The hard part of this site is that it offers so little of one thing. The surface to be covered has a few greasy side chains, several positive charges, an isolated negative charge, and a run of small polar residues where much of the hydrogen bonding on offer is to the backbone. A binder has to bury oil without stranding charge, and it has to do both on one small helical face.

The target is Internal virion protein A, listed under Pseudomonadota, and the sequence here may be a single domain of it. The binder is a 78-residue minibinder. Everything said below about structure or binding comes from computation, not from a laboratory measurement.

Target sequence: MSNAVKQSKPFVRDTTIKDCAELAVTMREEDKQEVWHASRSSPKDVLLKSVSSSRLCWTVMWQGRVVAIFGVCGTKNDTGIPWMLASDDLVKIRKSFLRECKDYVNKMQEHHPLLANIAWTKNTAHIQWLKWLGFEFQEPFPFGEDKELFTYFYRKTQHV

Starting binder: MDLENEFVKEALKALKEFAGDKYEEKEEAIIEALKETDLDDLEEFFNEQAKELGIKDPERARAFARLLIAYYLEVQKQ

Co-folded model of the target and the binder:
């Protein structure tokens, strides 16, 4: 395999079922811990449930591998529930991908003027990404069986 | 299973349209086959079922994929 393939630019496409199978094996530890603390879910189950519930869902590809899957759940005009799950390779493409992420958030908000979800406060990379995207945060609260600290985050497009 | 999922509901409607009078038979056959389907094989199973049903429209194919995932999650709870 050539070095040029390993340094190729990441790209985004619509998610397939096979992407879930791949990412379930390679999911980064911080995401696995977050989903476990939030819902006692396995990587497989959270990926399948998130993808099947998403209005919009995309896969980030890099060097022939799935690096992340992300999207938005929820009924049209209700609060959209954005989500992202990734492998450790996300850190390697962070700068090249983050500049484009606002366009995807804007696409979500064409369907859901308010986006909101919870995030595990110890998943600091995820929190920093959300801050960079312009999400606002509320005070942490204990959540789930382990009473780990989670925070609500949200983003609005405009006034009602 | 998330029964309030509007995309699963749309996919059920499409399955009824494609299968017609044999909808219940087709649904049962899919669910039974999914009990023996590994996650690694789920996309191939989807492609075979979509082809058999004649689903060519990308949006309808996406809805059908969500339906199959929902069925799969349900059968895996056991």

In the starting model, binder helix 3 sets Leu39 against target Ala21, Lys44 and Leu48, while Leu42, Glu43 and Phe46 all meet target Ile17. Helix 4 adds Ile69, Tyr72 and Leu73 around target Leu48, with Arg62 paired to target Asp14 and Arg66 at target Ser52 and Ser54. At the other end, Asn5, Glu6 and Phe7 cover target Ser52 to Arg55. Each round below changes the best design so far, which at first is this one.

**Round 1: p.Glu43Arg/p.Arg66Ala/p.Leu73Glu**

If p.Glu43Arg/p.Arg66Ala/p.Leu73Glu is made, binding to the target is likely to be far poorer. In the starting design, Glu43 packs against target Ile17 and Lys18 and its side chain hydrogen-bonds to the backbone of Lys18. Arg66 lies on target Ser52 and hydrogen-bonds to the backbone of Ser54, and Leu73 covers Leu48 and Lys49. None of the three new side chains gets a placement the model trusts. One likely factor is that Arg43 puts a positive charge beside target Lys18. The starting design stays in place.

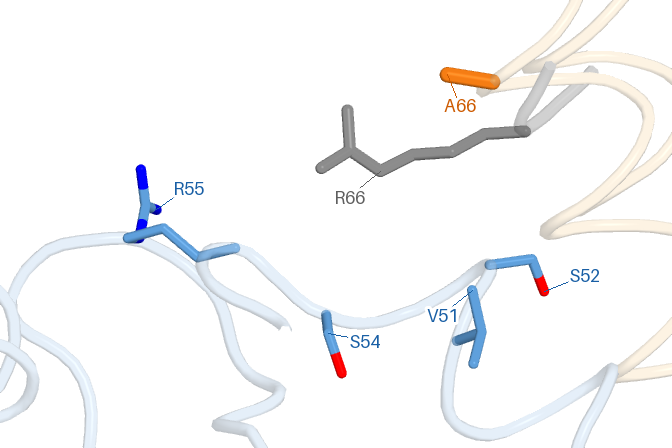
Close-up of p.Arg66Ala laid onto the earlier design's pose, near target Ser52, Ser54 and Arg55, with the old side chain gray, the new one orange and the target's residues blue. Only one of the repeated predictions is pictured each time, with dashes for its possible hydrogen bonds; the discussion ignores those that don't recur across predictions.

**Round 2: p.Asn5Leu/p.Glu6Met**

For the p.Asn5Leu/p.Glu6Met variant, we'd expect binding to be much weaker than the best design's so far. Asn5 starts with a side-chain hydrogen bond to the backbone of target Ser52, and Glu6 forms a salt bridge with target Arg55. The model can't settle either replacement against the target. Both newcomers are greasy, so neither can replace the polar contact it displaces, which probably contributes to the loss. Neither is kept.

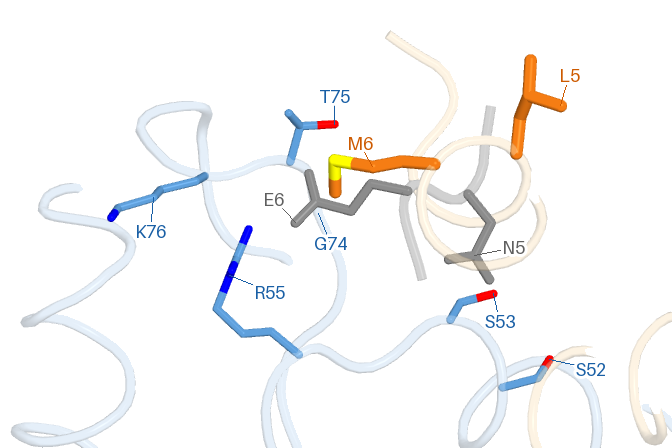
Close-up of p.Asn5Leu and p.Glu6Met laid onto the earlier design's pose, near target Ser52, Arg55 and Thr75.

**Round 3: p.Leu39Val/p.Leu42Tyr/p.Phe46Tyr**

Variant p.Leu39Val/p.Leu42Tyr/p.Phe46Tyr -> a large predicted affinity loss. All three positions are on binder helix 3. Leu39 spans target Ala21, Lys44 and Leu48, while Leu42 and Phe46 both rest on target Ile17. After the change, no reliable contacts can be assigned to any of them. Tyrosine brings a polar hydroxyl to a patch built around a greasy isoleucine, which may be part of the problem, but three edits at once can't be untangled. The best design so far is unchanged.

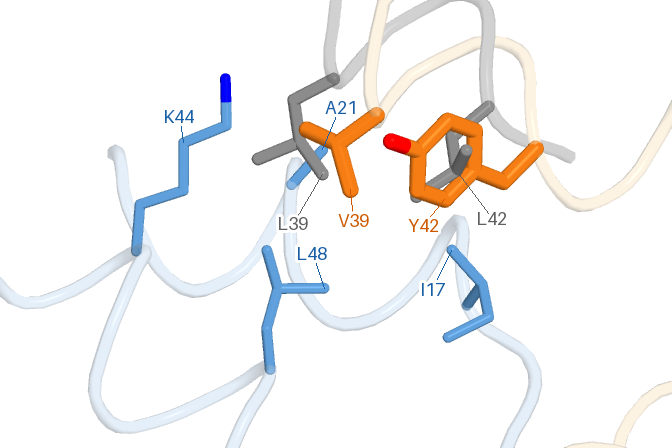
Close-up of p.Leu39Val and p.Leu42Tyr, near target Ile17, Ala21, Lys44 and Leu48.

**Round 4: p.Phe7Lys/p.Asp38Glu/p.Asp40Glu**

Judged against the best design so far, the p.Phe7Lys/p.Asp38Glu/p.Asp40Glu variant's predicted hold on the target is far looser. Phe7, on binder helix 1, covers target Ser53, Ser54 and Arg55. Asp38 has no stable contact with the target, and Asp40 only grazes Ala21. The new side chains have no dependable position in the model. Lys7 would bring a second positive charge up to target Arg55, a plausible source of trouble. The starting residues stay.

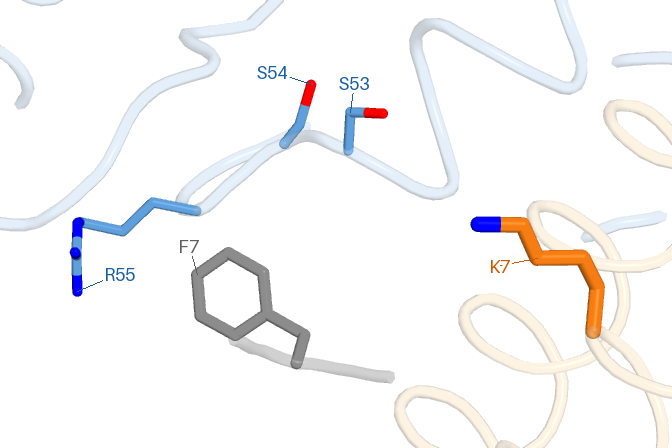
Close-up of p.Phe7Lys laid onto the earlier design's pose, near target Ser53, Ser54 and Arg55.

**Round 5: p.Phe7Gln/p.Phe46Ile**

Our model suggests that p.Phe7Gln/p.Phe46Ile hinders recognition of the target. Phe7 again gives up its place over target Ser53, Ser54 and Arg55, and Phe46 its contact with target Ile17. Where Gln7 and Ile46 end up is unclear from the prediction. Glutamine is polar where phenylalanine is greasy, so less buried oil at position 7 is a reasonable guess, though Ile46 could be just as responsible. Nothing carries forward.

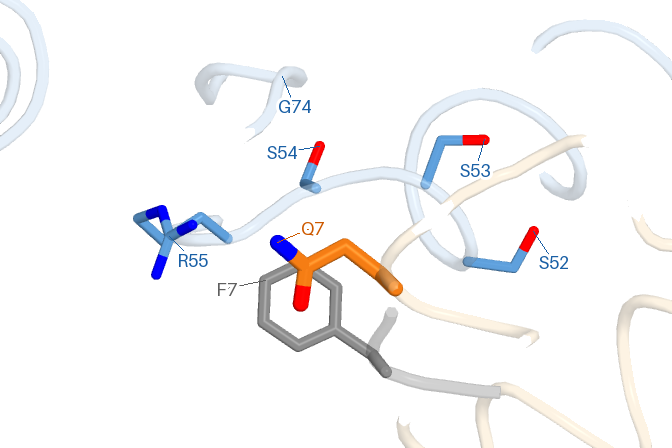
Close-up of p.Phe7Gln, near target Ser53, Ser54 and Arg55.

**Round 6: p.Glu6Ile/p.Leu39Arg/p.Ile69Thr**

The p.Glu6Ile/p.Leu39Arg/p.Ile69Thr variant's grip on the target is predicted to be looser than before. This one touches three separate parts of the interface: Glu6 and its salt bridge with target Arg55, Leu39 on target Ala21, Lys44 and Leu48, and Ile69 on target Ile17, Leu48 and Ser52. The model offers no firm arrangement for the replacements. Arg39 would place positive charge next to target Lys44, which probably doesn't help. The best design so far keeps its original residues.

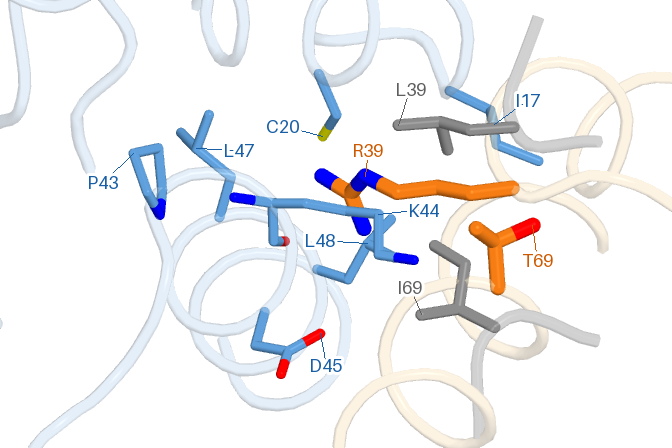
Close-up of p.Leu39Arg and p.Ile69Thr laid onto the earlier design's pose, near target Ile17, Lys44 and Leu48.

**Round 7: p.Leu39Tyr/p.Leu73Arg**

If p.Leu39Tyr/p.Leu73Arg is made, binding to the target is likely to be far poorer. Both leucines touch target Leu48, with Leu39 also reaching Ala21 and Lys44, and Leu73 reaching Lys49. The new contacts can't be read with any confidence. A charged arginine is a poor stand-in for a greasy leucine against Leu48, and that may explain some of the drop. Both leucines remain.

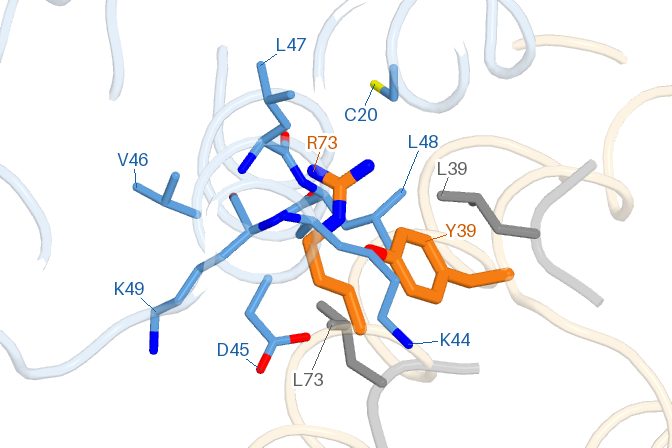
Close-up of p.Leu39Tyr and p.Leu73Arg laid onto the earlier design's pose, near target Lys44, Leu48 and Lys49.

**Round 8: p.Phe7Trp/p.Tyr72Ile**

For the p.Phe7Trp/p.Tyr72Ile variant, we'd expect binding to be much weaker than the best design's so far. Phe7 sits over target Ser53, Ser54 and Arg55, and Tyr72, on binder helix 4, lies against target Leu48. Neither Trp7 nor Ile72 is placed convincingly. Tryptophan is larger than phenylalanine and may simply be too big for this spot, but the pairing leaves that open. The variant is dropped.

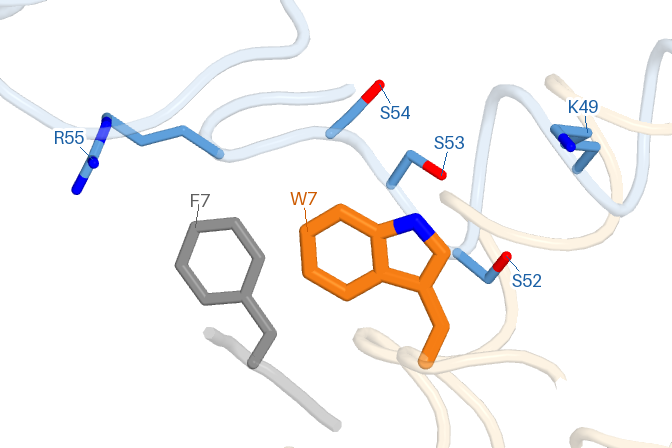
Close-up of p.Phe7Trp laid onto the earlier design's pose, near target Ser53, Ser54 and Arg55.

**Round 9: p.Phe7Tyr/p.Ala65Phe**

Variant p.Phe7Tyr/p.Ala65Phe -> a large predicted affinity loss. Tyr7 differs from Phe7 by a single hydroxyl, at the position facing target Ser53, Ser54 and Arg55. Ala65 is a small residue on binder helix 4 that only brushes target Ile17, and phenylalanine there is much bulkier. With no trustworthy new pose, the contacts don't say which replacement does the damage. The starting design is still the one to beat.

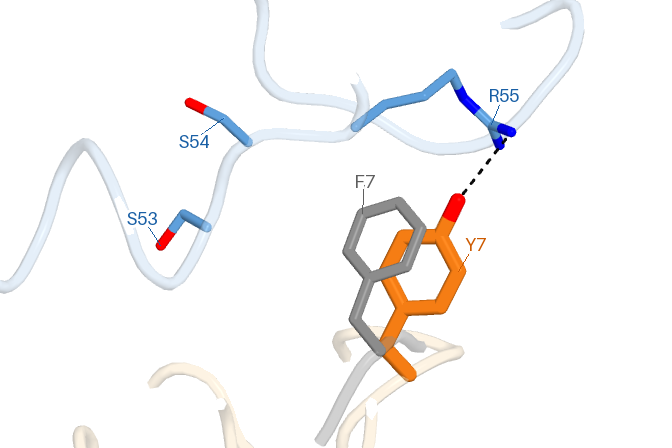
Close-up of p.Phe7Tyr, near target Ser53, Ser54 and Arg55.

**Round 10: p.Glu6Asp/p.Gln76Thr**

Judged against the best design so far, the p.Glu6Asp/p.Gln76Thr variant's predicted hold on the target is looser. Glu6 makes the salt bridge with target Arg55, while Gln76, near the end of binder helix 4, has only a passing contact with target Lys44. Neither new side chain is confidently located. Aspartate keeps the negative charge but is shorter, so it may not reach the arginine as well. Glu6 and Gln76 stay.

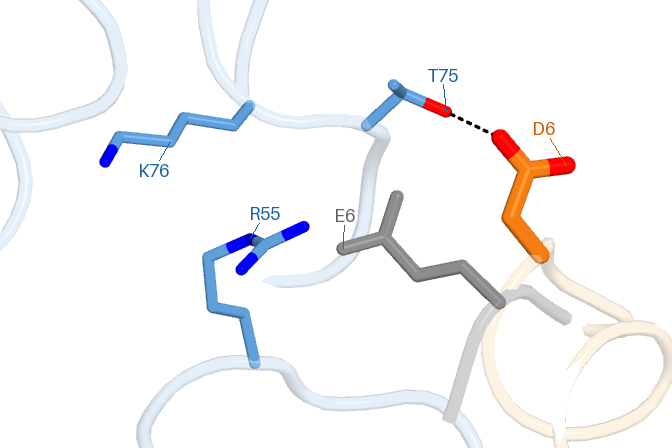
Close-up of p.Glu6Asp, near target Arg55 and Thr75.

**Round 11: p.Leu42Tyr/p.Tyr72Ala**

Our model suggests that p.Leu42Tyr/p.Tyr72Ala strongly hinders recognition of the target. Leu42 rests on target Ile17 and Tyr72 on target Leu48, so the edits hit two of the site's greasy contacts together. What replaces them can't be determined from the model. Alanine is far smaller than tyrosine and likely leaves Leu48 less well covered, although Tyr42 may matter as much. No change is adopted.

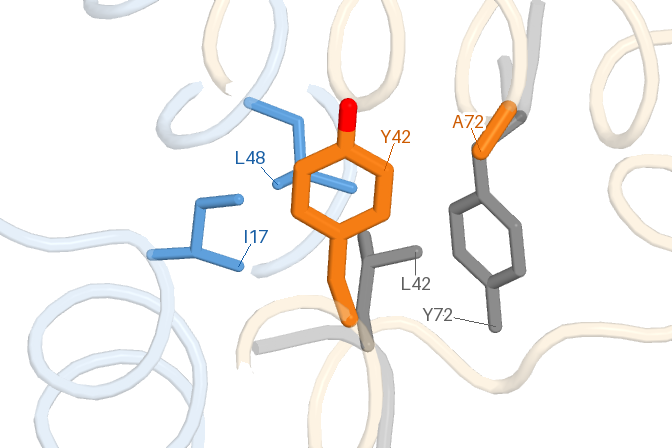
Close-up of p.Leu42Tyr and p.Tyr72Ala laid onto the earlier design's pose, near target Ile17 and Leu48.

**Round 12: p.Phe7Tyr/p.Leu39Val**

The p.Phe7Tyr/p.Leu39Val variant's grip on the target is predicted to be looser than before. Both replacements have appeared in earlier rounds, but not together. Phe7 covers target Ser53, Ser54 and Arg55, and Leu39 covers Ala21, Lys44 and Leu48. The model again declines to commit to a pose for the newcomers. Valine is smaller than leucine and probably fills less of the space at position 39. The best design so far stands.

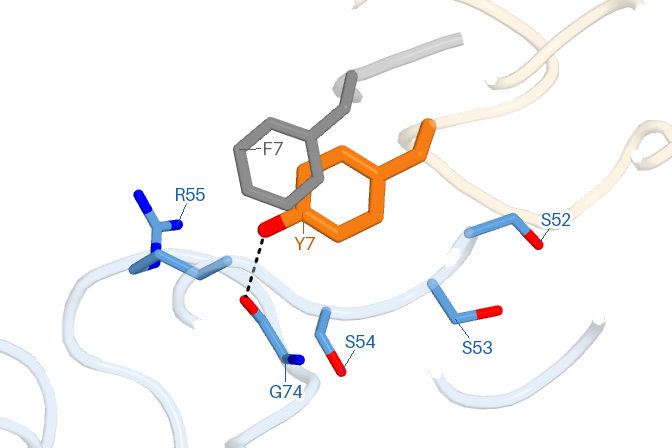
Close-up of p.Phe7Tyr, near target Ser53, Ser54 and Arg55.

**Round 13: p.Arg66His/p.Leu73Phe**

If p.Arg66His/p.Leu73Phe is made, binding to the target is likely to be far poorer. Arg66 packs on target Ser52 and its side chain hydrogen-bonds to the backbone of Ser54. Leu73 covers target Leu48 and Lys49. Neither His66 nor Phe73 has a settled set of contacts. Histidine is shorter than arginine and may fall short of Ser54, though Phe73 could equally be at fault. Arg66 and Leu73 are retained.

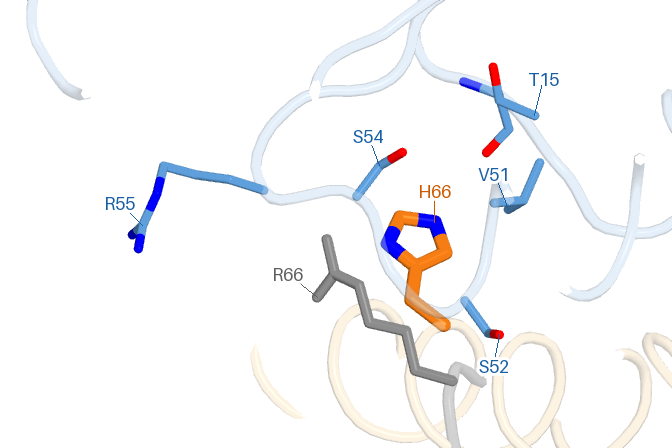
Close-up of p.Arg66His laid onto the earlier design's pose, near target Ser52, Ser54 and Arg55.

**Round 14: p.Asp2Leu/p.Asn5Ser/p.Glu6His**

For the p.Asp2Leu/p.Asn5Ser/p.Glu6His variant, we'd expect binding to be weaker than the best design's so far. Asp2 lightly touches target Ser53, Asn5 hydrogen-bonds to the backbone of Ser52, and Glu6 pairs with Arg55. The model gives no clear picture of the three new side chains. Histidine lacks the negative charge that answers target Arg55, a likely contributor among three candidates. The original segment is kept.

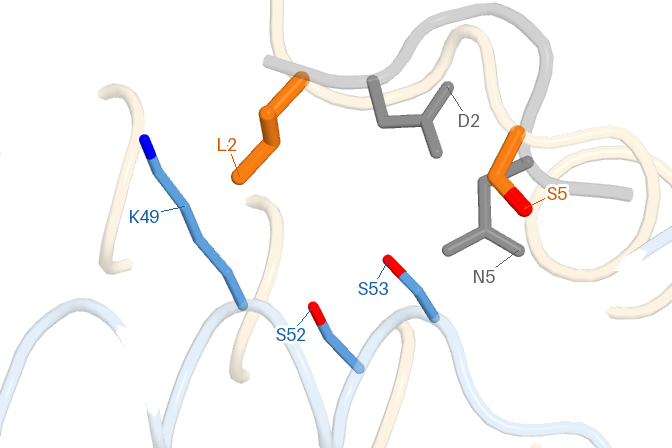
Close-up of p.Asp2Leu and p.Asn5Ser, near target Lys49, Ser52 and Ser53.

**Round 15: p.Phe46Met/p.Ile69Val**

Variant p.Phe46Met/p.Ile69Val -> predicted affinity loss. Both replacements stay greasy. Phe46 sits on target Ile17, and Ile69 bridges target Ile17, Leu48 and Ser52. The replacements' own contacts remain uncertain. Valine is slightly smaller than isoleucine, so a little less filling is one possible cause, and the loss of the aromatic ring at position 46 can't be separated from it. Phe46 and Ile69 remain.

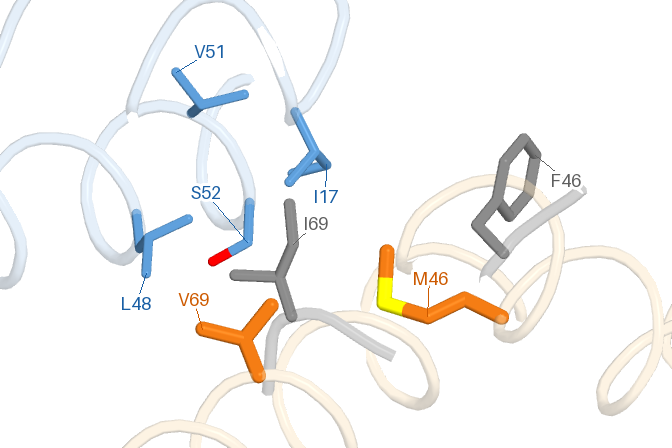
Close-up of p.Phe46Met and p.Ile69Val, near target Ile17, Leu48 and Ser52.

**Round 16: p.Phe7Arg/p.Glu43Ile/p.Ile69Val**

Judged against the best design so far, the p.Phe7Arg/p.Glu43Ile/p.Ile69Val variant's predicted hold on the target is far looser. Phe7 leaves target Ser53, Ser54 and Arg55, Glu43 gives up its hydrogen bond to the backbone of Lys18, and Ile69 is trimmed at target Ile17, Leu48 and Ser52. No believable pose emerges for the new residues. Arg7 beside target Arg55 sets like charge against like, probably a cost. The starting design goes into the next round.

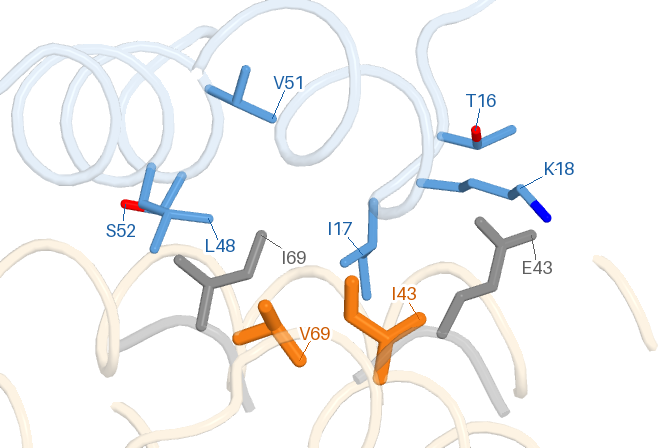
Close-up of p.Glu43Ile and p.Ile69Val laid onto the earlier design's pose, near target Ile17, Lys18 and Leu48.

**Round 17: p.Phe7Leu/p.Ala65Gln**

Our model suggests that p.Phe7Leu/p.Ala65Gln strongly enhances recognition of the target. Leu7 still packs on target Ser54 and Arg55, though no longer on Ser53. Ala65 only brushed target Ile17; Gln65 packs on it and its side chain hydrogen-bonds to the backbone of Thr15. Elsewhere, Arg62 trades its salt bridge with target Asp14 for hydrogen bonds to the backbone of Val51 and Ser54, Ile69 gains Val51, and Glu43 loses its bond to the backbone of Lys18. Gln65's added polar contact probably helps, but the two edits share the credit. Both carry forward, making this the best design so far.

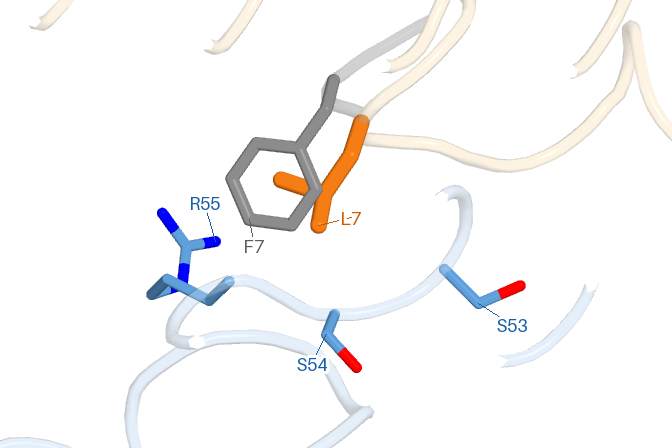
Close-up of p.Phe7Leu, near target Ser53, Ser54 and Arg55.

**Round 18: p.Asn5Asp/p.Leu7Phe**

The p.Asn5Asp/p.Leu7Phe variant's grip on the target is predicted to be much looser than before. This round puts phenylalanine back at position 7 while keeping Gln65. Leu7 had been packing on target Ser54 and Arg55; Phe7 now packs on Ser52 instead. Asn5 had only grazed Ser53, and Asp5 finds no steady partner. Gln65 also loses its hydrogen bond to the backbone of Thr15, and Ile69 loses Val51. Phenylalanine's larger size may upset the new arrangement, but Asp5 is a confounder. Leu7 and Asn5 stay.

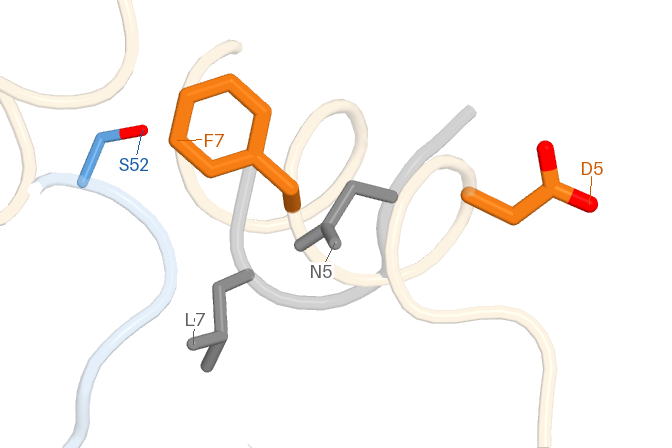
Close-up of p.Asn5Asp and p.Leu7Phe, with the old binder laid onto the new pose, near target Ser52.

**Round 19: p.Glu6Gln/p.Glu43Gln/p.Arg62His**

If p.Glu6Gln/p.Glu43Gln/p.Arg62His is made, binding to the target is likely to be better. In the design it starts from, Glu6 only skims target Thr75; Gln6 packs on it. Gln43 keeps Glu43's packing on target Ile17 and Lys18, and its side chain hydrogen-bonds to the backbone of both, where Glu43 reached only that of Ile17. His62 gives up Arg62's bonds to the backbone of Val51 and Ser54, and instead packs on and hydrogen-bonds to Asp14. Binder Glu10 gains a salt bridge with Arg55. The extra polar contacts plausibly account for the gain, with no way to rank the three edits. All three carry forward.

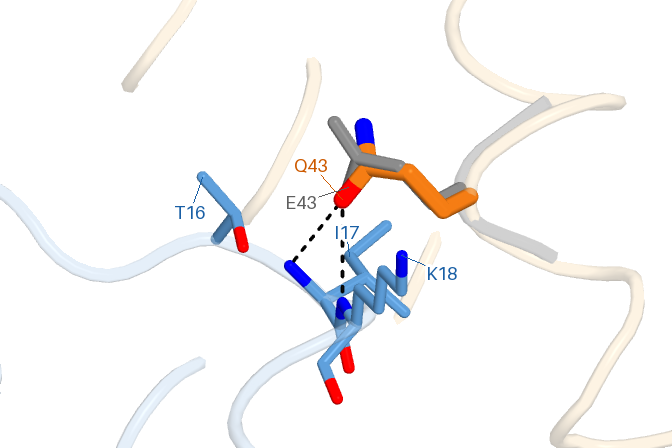
Close-up of p.Glu43Gln, near target Thr16, Ile17 and Lys18.

**The overall best**

The round 19 design finishes as the overall best, and is predicted to bind far better than the starting one. It differs from the start by p.Glu6Gln, p.Phe7Leu, p.Glu43Gln, p.Arg62His and p.Ala65Gln.

Final binder: MDLENQLVKEALKALKEFAGDKYEEKEEAIIEALKETDLDDLQEFFNEQAKELGIKDPERAHAFQRLLIAYYLEVQKQ

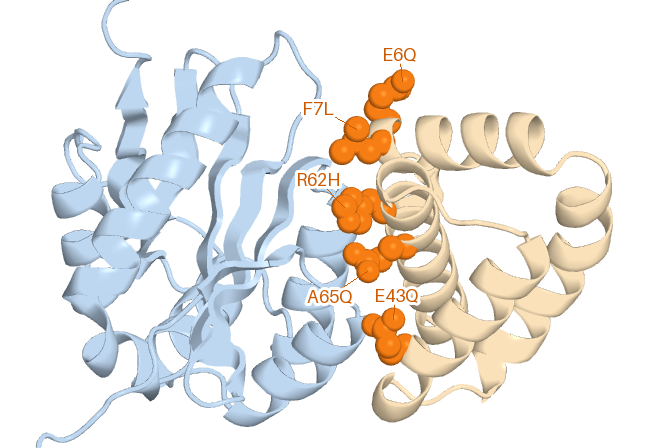
The whole final complex, with the target pale blue, the binder pale orange, and the side chains that differ from the start shown as orange spheres.

**What this target wants from a binder**

Every round changes at least two residues, so these are leanings in the predictions, not isolated effects.

The greasy core is the part to protect. The predictions favor leucine at binder positions 39, 42 and 73, phenylalanine at 46, isoleucine at 69 and tyrosine at 72, facing target Ile17, Ala21, Leu48 and their neighbours. Every variant that alters one of these is predicted to do worse, whether the newcomer is charged, polar, smaller or just a different greasy residue.

Position 7 wants a greasy side chain of moderate size against target Ser54 and Arg55. Leucine is in both improved designs, while lysine, arginine, glutamine, tyrosine and tryptophan all appear in losing combinations. Avoiding extra positive charge near Arg55 is sensible.

Around the core, the predictions favor polar side chains that can hydrogen-bond: glutamine at 65 for the backbone of Thr15, glutamine at 43 for the backbone of Ile17 and Lys18, and histidine at 62 for Asp14. Arg66 is best left alone, since both variants that replace it score far worse, even though it ends up close to the like-charged Arg55.

Position 6 depends on context. While Glu6 pairs with Arg55, all its replacements appear in losing variants. Once that pairing has gone, glutamine appears in a winning one, with Glu10 now answering Arg55. So it pays to keep one negative charge within reach of that arginine, and to recheck which residue supplies it whenever the pose shifts.